Interviewer: The target is a YpoC-like domain-containing protein from Bacillaceae: MSKPNSVEYQRYFAEWIQLKGHLVLSFKVKNDARNELMEQGINLLTVIIDNATGITPINFSDRITFIKQNKNNYTAFRQLDELFKEMKKKIAVMLILKK

The starting antibody Fv has heavy (HC) and light (LC) chains, each numbered sequentially: VH: QVQLVQSGAEVKKPGSSVKVSCKASGGSSSYSAYSWVRQAPGQGLEWMGWIVPAFGKTNYAQKFQGRVIITADESSNTAYMELNSLKSEDTAVYYCAKTKPADVVLPAGGGQIILEIWGQGTMVTVSS VL: DIVLTQTPLSLPVSLGDQASISCRSSQSVRKVLGDSQLHWYLQKPGQSPKLLIYKASNRASGVPDRFSGSGSGTDFTLKISRVEAEDLGVYFCSQTNPSSLLTFGAGTKLELK

Predicted structure:
Amino acid sequence: MSKPNSVEYQRYFAEWIQLKGHLVLSFKVKNDARNELMEQGINLLTVIIDNATGITPINFSDRITFIKQNKNNYTAFRQLDELFKEMKKKIAVMLILKK
Amino acid sequence: QVQLVQSGAEVKKPGSSVKVSCKASGGSSSYSAYSWVRQAPGQGLEWMGWIVPAFGKTNYAQKFQGRVIITADESSNTAYMELNSLKSEDTAVYYCAKTKPADVVLPAGGGQIILEIWGQGTMVTVSS
Amino acid sequence: DIVLTQTPLSLPVSLGDQASISCRSSQSVRKVLGDSQLHWYLQKPGQSPKLLIYKASNRASGVPDRFSGSGSGTDFTLKISRVEAEDLGVYFCSQTNPSSLLTFGAGTKLELK
């Protein structure tokens, strides 16, 4: 019903930064939290996309499928981070244009 | 496989505080939330707040903001709920519960809270 | 705040009856990955609540297939195709919104006539 405003999007991306810090450590030591943290990151990205109607990363379906199937893989983590960067950029443009 | 064991029943006077513990056994994740839910006698369920231990982040229901403090100790796999300035209407069974694994469970960020595992409950009676 | 209104508050049944419990939300229930964040719990007499249905329609582990959940948006339904004695108790719906606030409906007591 209501869409997130600029403050809510900034909060979502700040949460990704916090989660990413835990992911970096988890992959460095290869602990059991990798899968859970990656799933949390995937779900956070999906919340962002669901609230940003009409904005998706390029080739999202193929990219997210790879990430979901490879949650213990550091390459998948890096690709997830790239998806967050793409969404942040697109949302920033959207918010400027909506002014 | 994960079990939540809560501290025992308490009888308290109005104006005092109570602190209930909830210990997880069986390898609980620090990245899932503990929620606290209470149930007054003969009444429904009332969510009080949650904590995600690894992030140290909490969120409290508006009704309890300023009176409730939820904390966690990762080294002992234990969460705590402290309720201050007790009144007779705070008489209830207090439950802890943990989320279903790994949907979005982030502080403030709009996680999913699916209360998969429940503790046995702790009766807190507030009487003069 | 989102308010969940359950109807009926009391549902007398005979064993073997079909039962239907409604949960209506004051605002559209949030979706995550296409899944409505609407869940059902059963509290049997003298016990802690237990997860029954999550994300509107998924049965939790060990829940018999006579339980089904459906709905989207503001209107959700829990159905029991053939009520058994072990199904008696209070059914609660719950939701989570973007601020991670969790609310419960007032409950529906399933009891024998």

All structures and binding effects here are computed rather than measured.

The first design mutates HC alanine 54 to valine, HC glycine 109 to phenylalanine and LC valine 32 to alanine. Can I expect to keep binding?

Designer: The original residues only graze the target: HC Ala54 at His22, HC Gly109 at Tyr12 and Glu15, LC Val32 at Val47 and Asp50. Binding is predicted to drop. No reliable pose emerges, so contacts cannot say why.

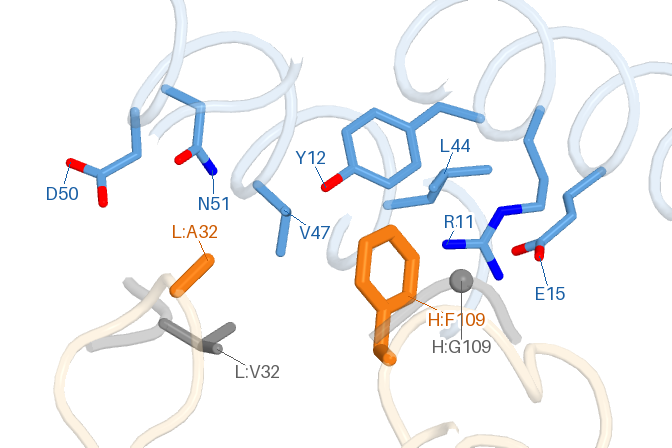
HC glycine 109 to phenylalanine and LC valine 32 to alanine, old side chains gray and new orange, with target Tyr12, Glu15 and Asp50 in blue. Each close-up shows one of several predicted models, with close polar atoms joined by dashes; a bond that most other predictions lack is treated as absent in the text.

Interviewer: Is HC phenylalanine 55 to histidine predicted to bind more strongly?

Designer: HC Phe55 rests against target Gln18, Leu19 and His22. The variant is predicted to be far weaker, with no dependable pose. This helical patch probably prefers a larger, less polar ring.

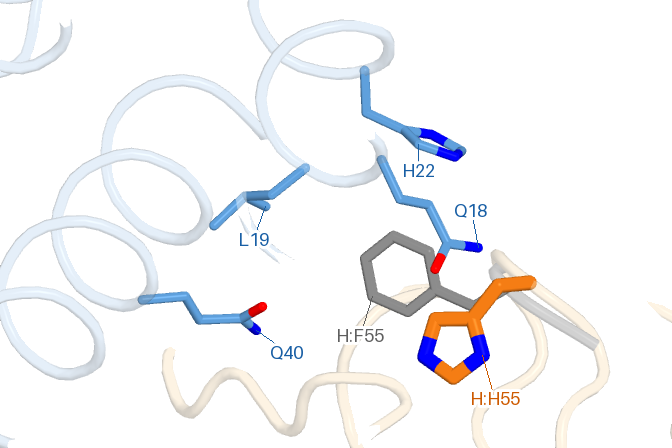
HC phenylalanine 55 to histidine, overlaid on the parent's pose beside target Gln18, Leu19 and His22.

Interviewer: How does HC serine 32 to lysine, alanine 102 to serine and proline 107 to aspartate compare with the parent?

Designer: HC Ser32 has no steady contact, HC Ala102 touches target Glu39 and makes a backbone hydrogen bond with Asn43, and HC Pro107 brushes target Glu15. Predicted affinity falls short, and the pose is uncertain. Aspartate might repel Glu15, but no mutation is isolated.

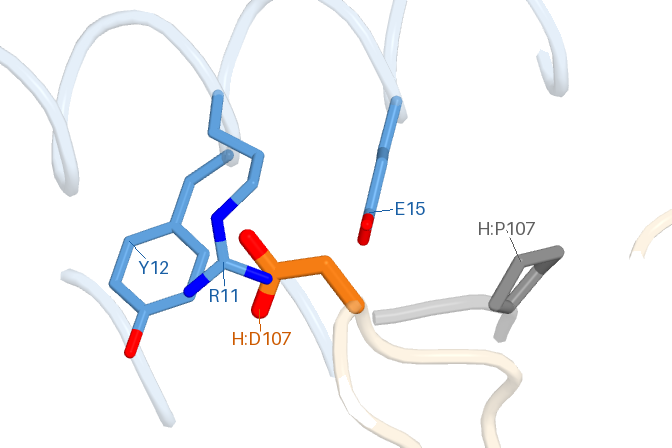
HC proline 107 to aspartate, overlaid on the parent's pose near target Arg11, Tyr12 and Glu15.

Interviewer: Would HC alanine 102 to leucine, HC aspartate 103 to arginine and LC lysine 31 to arginine be a gain or a loss?

Designer: HC Ala102 meets target Glu39 and Asn43, HC Asp103 has no regular partner, and LC Lys31 skims target Asp50. It is a predicted loss, without a clear pose. Leucine may be too bulky so near the helix.

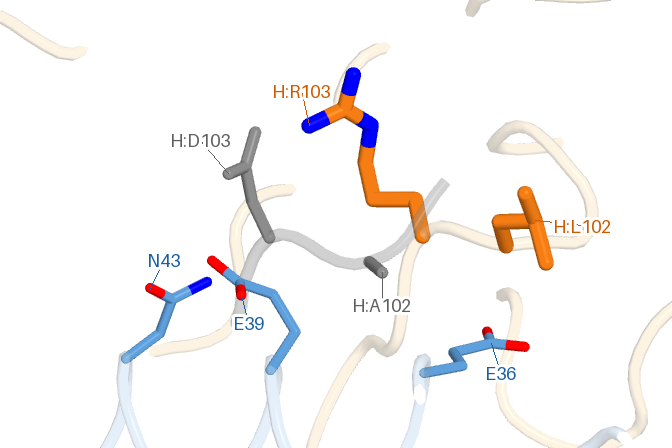
HC alanine 102 to leucine and aspartate 103 to arginine, overlaid on the parent's pose near target Glu39 and Asn43.

Interviewer: Do HC serine 32 to threonine, phenylalanine 55 to leucine and aspartate 103 to glutamate make a better predicted binder?

Designer: Only HC Phe55 steadily touches the target, around His22. The modelled binder is poorer, its placement unresolved. Losing the aromatic ring is a plausible cause.

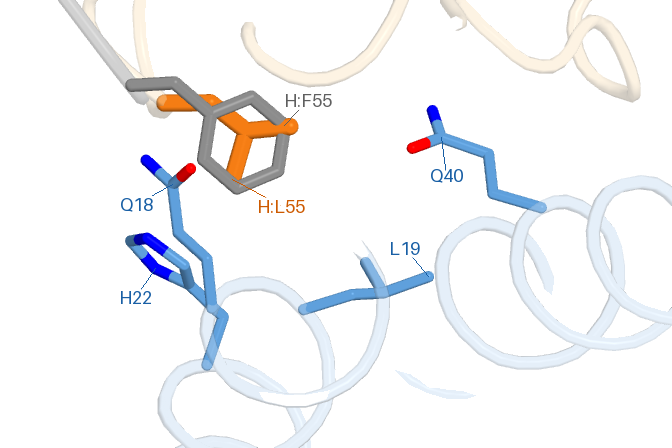
HC phenylalanine 55 to leucine, with target Gln18, Leu19 and His22.

Interviewer: Would HC phenylalanine 55 to tyrosine, lysine 57 to threonine and alanine 102 to glycine disrupt binding?

Designer: HC Phe55 covers that same patch, HC Lys57 grazes target Gln18, and HC Ala102 meets target Glu39 and Asn43. No, predicted binding improves, and this becomes the parent. HC Tyr55 still leans on target His22 and adds a hydrogen bond to Gln40. HC Thr57 has no steady contact, while HC Gly102 gives up Glu39 but keeps the backbone bond to Asn43. Adding a hydroxyl while retaining the ring may help, though all three mutations share the result.

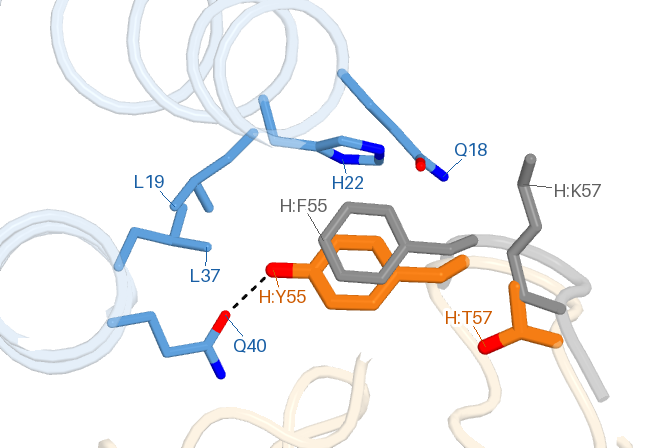
HC phenylalanine 55 to tyrosine and lysine 57 to threonine, with target Gln18, His22 and Gln40.

Interviewer: Can I make LC lysine 31 to arginine alone and expect to keep binding?

Designer: The lysine scarcely reaches target Asp50. Yes, binding is expected to improve, and the mutation is carried forward. LC Arg31 hydrogen-bonds to target Asn43, probably helped by its reach and multiple donors. Elsewhere, HC Pro101 gains target Glu36, and HC Leu106 gains target Tyr12 and Leu44. HC Ala108 loses target Arg11 and Glu15, and LC Leu33 its backbone bond to target Asp50. The earlier loss involving this arginine therefore likely came from the accompanying mutations.

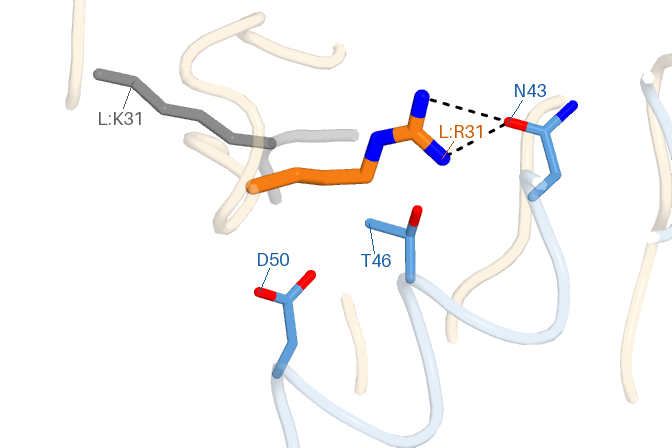
LC lysine 31 to arginine, with the earlier binder overlaid on the new pose near target Asn43, Thr46 and Asp50.

Interviewer: How does HC serine 29 to threonine, with LC proline 98 to valine and LC serine 99 to aspartate, compare?

Designer: HC Ser29 hydrogen-bonds to target Glu36. Both LC residues brush target Met1, and Pro98 also Asp50 and Asn51. Predicted affinity falls far below the parent's, with no trustworthy pose. Replacing proline could loosen the loop, or aspartate could repel Asp50.

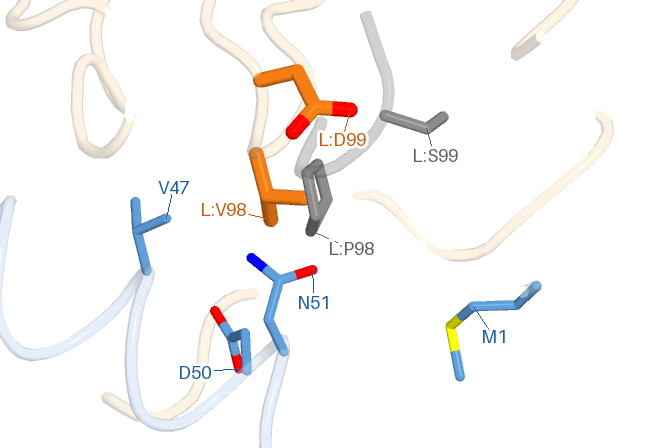
LC proline 98 to valine and serine 99 to aspartate, with target Met1, Asp50 and Asn51.

Interviewer: Would HC serine 32 to glutamine, valine 104 to isoleucine and leucine 106 to phenylalanine be a gain or a loss?

Designer: HC Ser32 grazes target Glu36, HC Val104 touches target Asn43, and HC Leu106 sits among target Tyr12, Glu15, Leu44 and Val47. It is a predicted gain, and the new parent. HC Gln32 still only grazes Glu36, while HC Ile104 moves onto target Gln40, as HC Tyr55 also does, leaving Gln18. HC Phe106 keeps leucine's partners and may fill that largely hydrophobic patch better, though its contribution is not isolated.

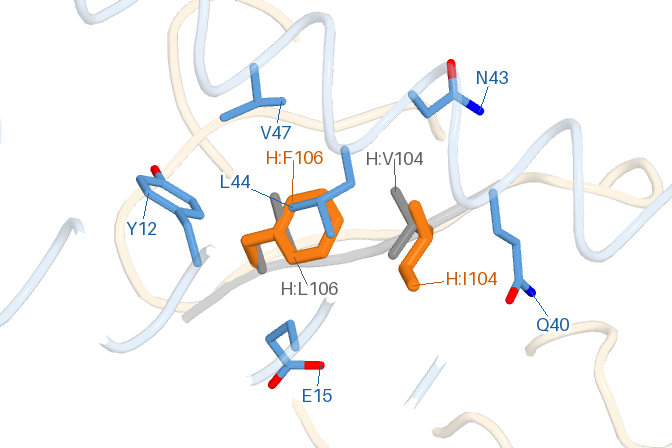
HC leucine 106 to phenylalanine and valine 104 to isoleucine, with target Tyr12, Gln40, Leu44 and Val47.

Interviewer: Would HC isoleucine 114 to threonine disrupt binding?

Designer: HC Ile114 has no lasting target contact. Yes, predicted binding is badly disrupted. Threonine has none either, but HC Gln112 picks up target Asn43 and HC Tyr31 loses target Glu36. Isoleucine may support the shape of CDR-H3, the third HC binding loop.

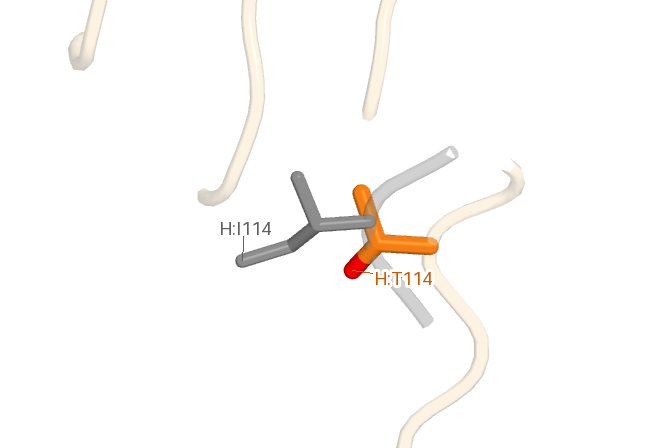
HC isoleucine 114 to threonine, with no target residue close enough to draw.

Interviewer: Can I expect to keep binding with HC glutamine 32 to serine, HC glycine 102 to alanine and LC asparagine 97 to threonine?

Designer: HC Gln32 skims target Glu36, HC Gly102 has the backbone bond to target Asn43, and LC Asn97 lacks a steady partner. No, predicted binding drops sharply, leaving no clear pose. Both HC mutations restore starting residues, so either those no longer suit the interface or LC Asn97 may matter structurally.

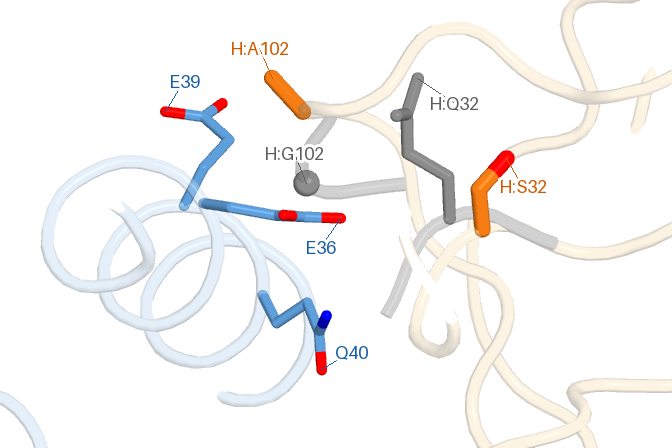
HC glycine 102 to alanine and glutamine 32 to serine, with target Glu36, Glu39 and Gln40.

Interviewer: Is HC tyrosine 55 to isoleucine, glycine 102 to aspartate and glycine 110 to serine predicted to be stronger?

Designer: HC Tyr55 engages target His22 and Gln40, HC Gly102 bonds to target Asn43, and HC Gly110 brushes target Val47. It is computed to be far weaker and cannot be placed reliably. Isoleucine lacks both ring and hydroxyl, and aspartate may repel target Glu39.

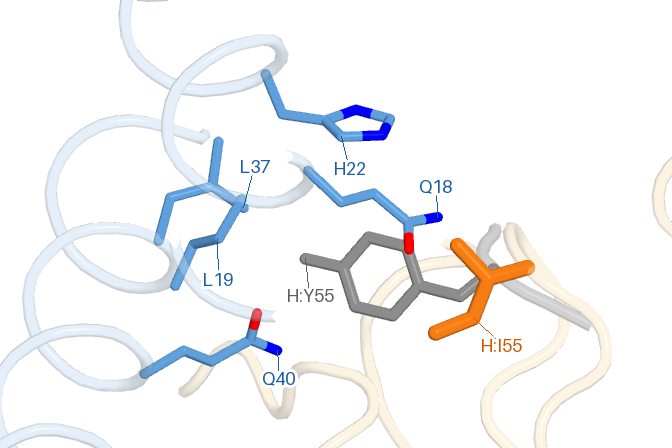
HC tyrosine 55 to isoleucine, overlaid on the parent's pose beside target His22 and Gln40.

Interviewer: How does HC aspartate 103 to tyrosine, HC glycine 110 to phenylalanine and LC arginine 31 to histidine compare?

Designer: HC Asp103 lightly touches target Gln40 and Asn43, and HC Gly110 target Val47. LC Arg31 bonds to target Asn43 and lies against Thr46. Predicted affinity falls far short, without a settled pose. Histidine may not reach Asn43, and the added HC rings could crowd the loop.

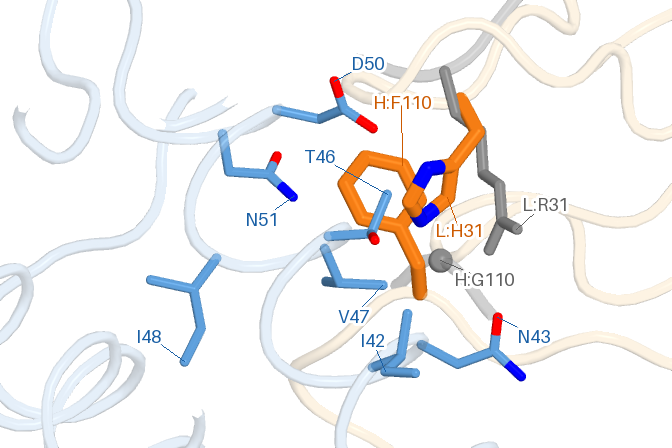
LC arginine 31 to histidine and HC glycine 110 to phenylalanine, overlaid on the parent's pose near target Asn43, Thr46 and Val47.

Interviewer: Would HC tyrosine 31 to histidine, HC glycine 109 to arginine and LC valine 32 to isoleucine be a gain or a loss?

Designer: HC Tyr31 nestles among target His22, Ala33, Glu36 and Leu37, with hydrogen bonds to His22 and Gln40. HC Gly109 has a backbone bond to target Tyr12, and LC Val32 contacts target Thr46, Ile49, Asp50 and Phe60. It is a large predicted loss. With no credible pose, any of these changes could be responsible.

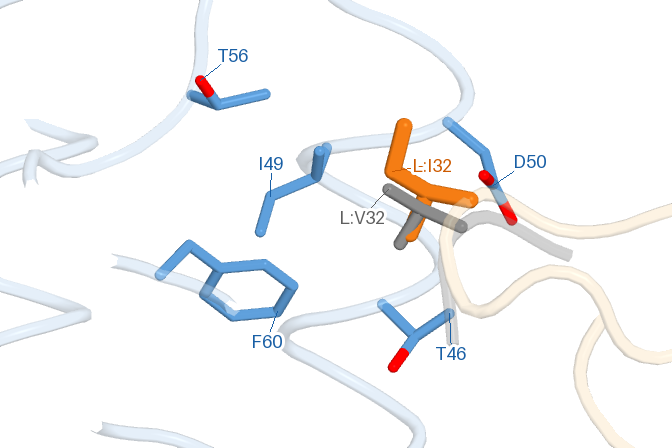
LC valine 32 to isoleucine, with target Thr46, Ile49, Asp50 and Phe60.

Interviewer: Is HC valine 105 to serine a better predicted binder than the parent?

Designer: HC Val105 makes no consistent target contact. The modelled binder is far poorer. Serine just brushes target Gln40, which does not explain it. Valine may brace the loop that presents HC Ile104 and Phe106.

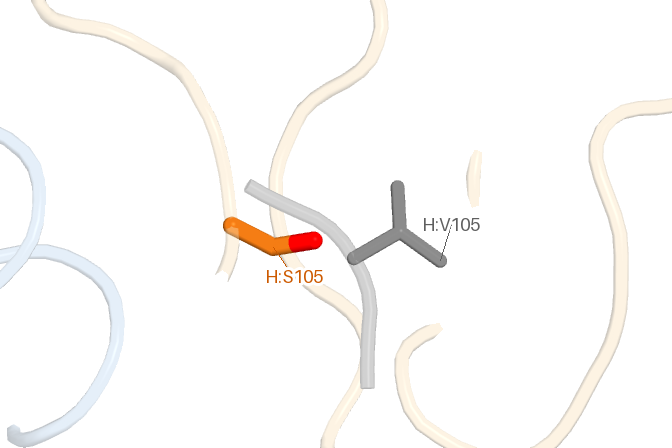
HC valine 105 to serine, with no target residue near enough to show.

Interviewer: Which design is best overall?

Designer: It carries HC Gln32, Tyr55, Thr57, Gly102, Ile104 and Phe106, plus LC Arg31. It is predicted to bind far better than the start, with moderate confidence in the interface: VH: QVQLVQSGAEVKKPGSSVKVSCKASGGSSSYQAYSWVRQAPGQGLEWMGWIVPAYGTTNYAQKFQGRVIITADESSNTAYMELNSLKSEDTAVYYCAKTKPGDIVFPAGGGQIILEIWGQGTMVTVSS VL: DIVLTQTPLSLPVSLGDQASISCRSSQSVRRVLGDSQLHWYLQKPGQSPKLLIYKASNRASGVPDRFSGSGSGTDFTLKISRVEAEDLGVYFCSQTNPSSLLTFGAGTKLELK

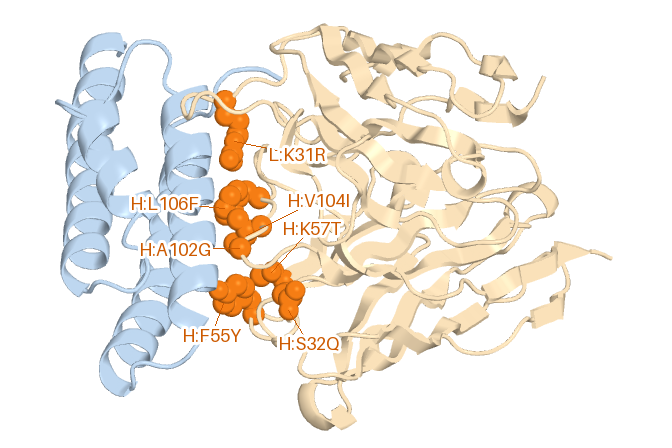
The final complex, target pale blue and binder pale orange, with side chains that differ from the start as orange spheres.

Interviewer: What does this target want from a binder?

Designer: The predictions favor aromatic residues against its helices: tyrosines at HC 31 and 55 around target His22 and Gln40, and phenylalanine at HC 106 by target Tyr12 and Leu44. They favor hydrogen bonds to target Asn43 from LC Arg31 and a compact HC Gly102, and to target Glu36 from HC Ser29. Aliphatic LC Val32 and Leu33 cover target Thr46 and Phe60.

They disfavor histidine at HC 55 and small polar replacements for HC Val105 and Ile114, although neither of those two steadily touches the target. Less certainly, since these came in combinations, they argue against aliphatic residues at HC 55 and larger side chains at HC 102, 109 and 110.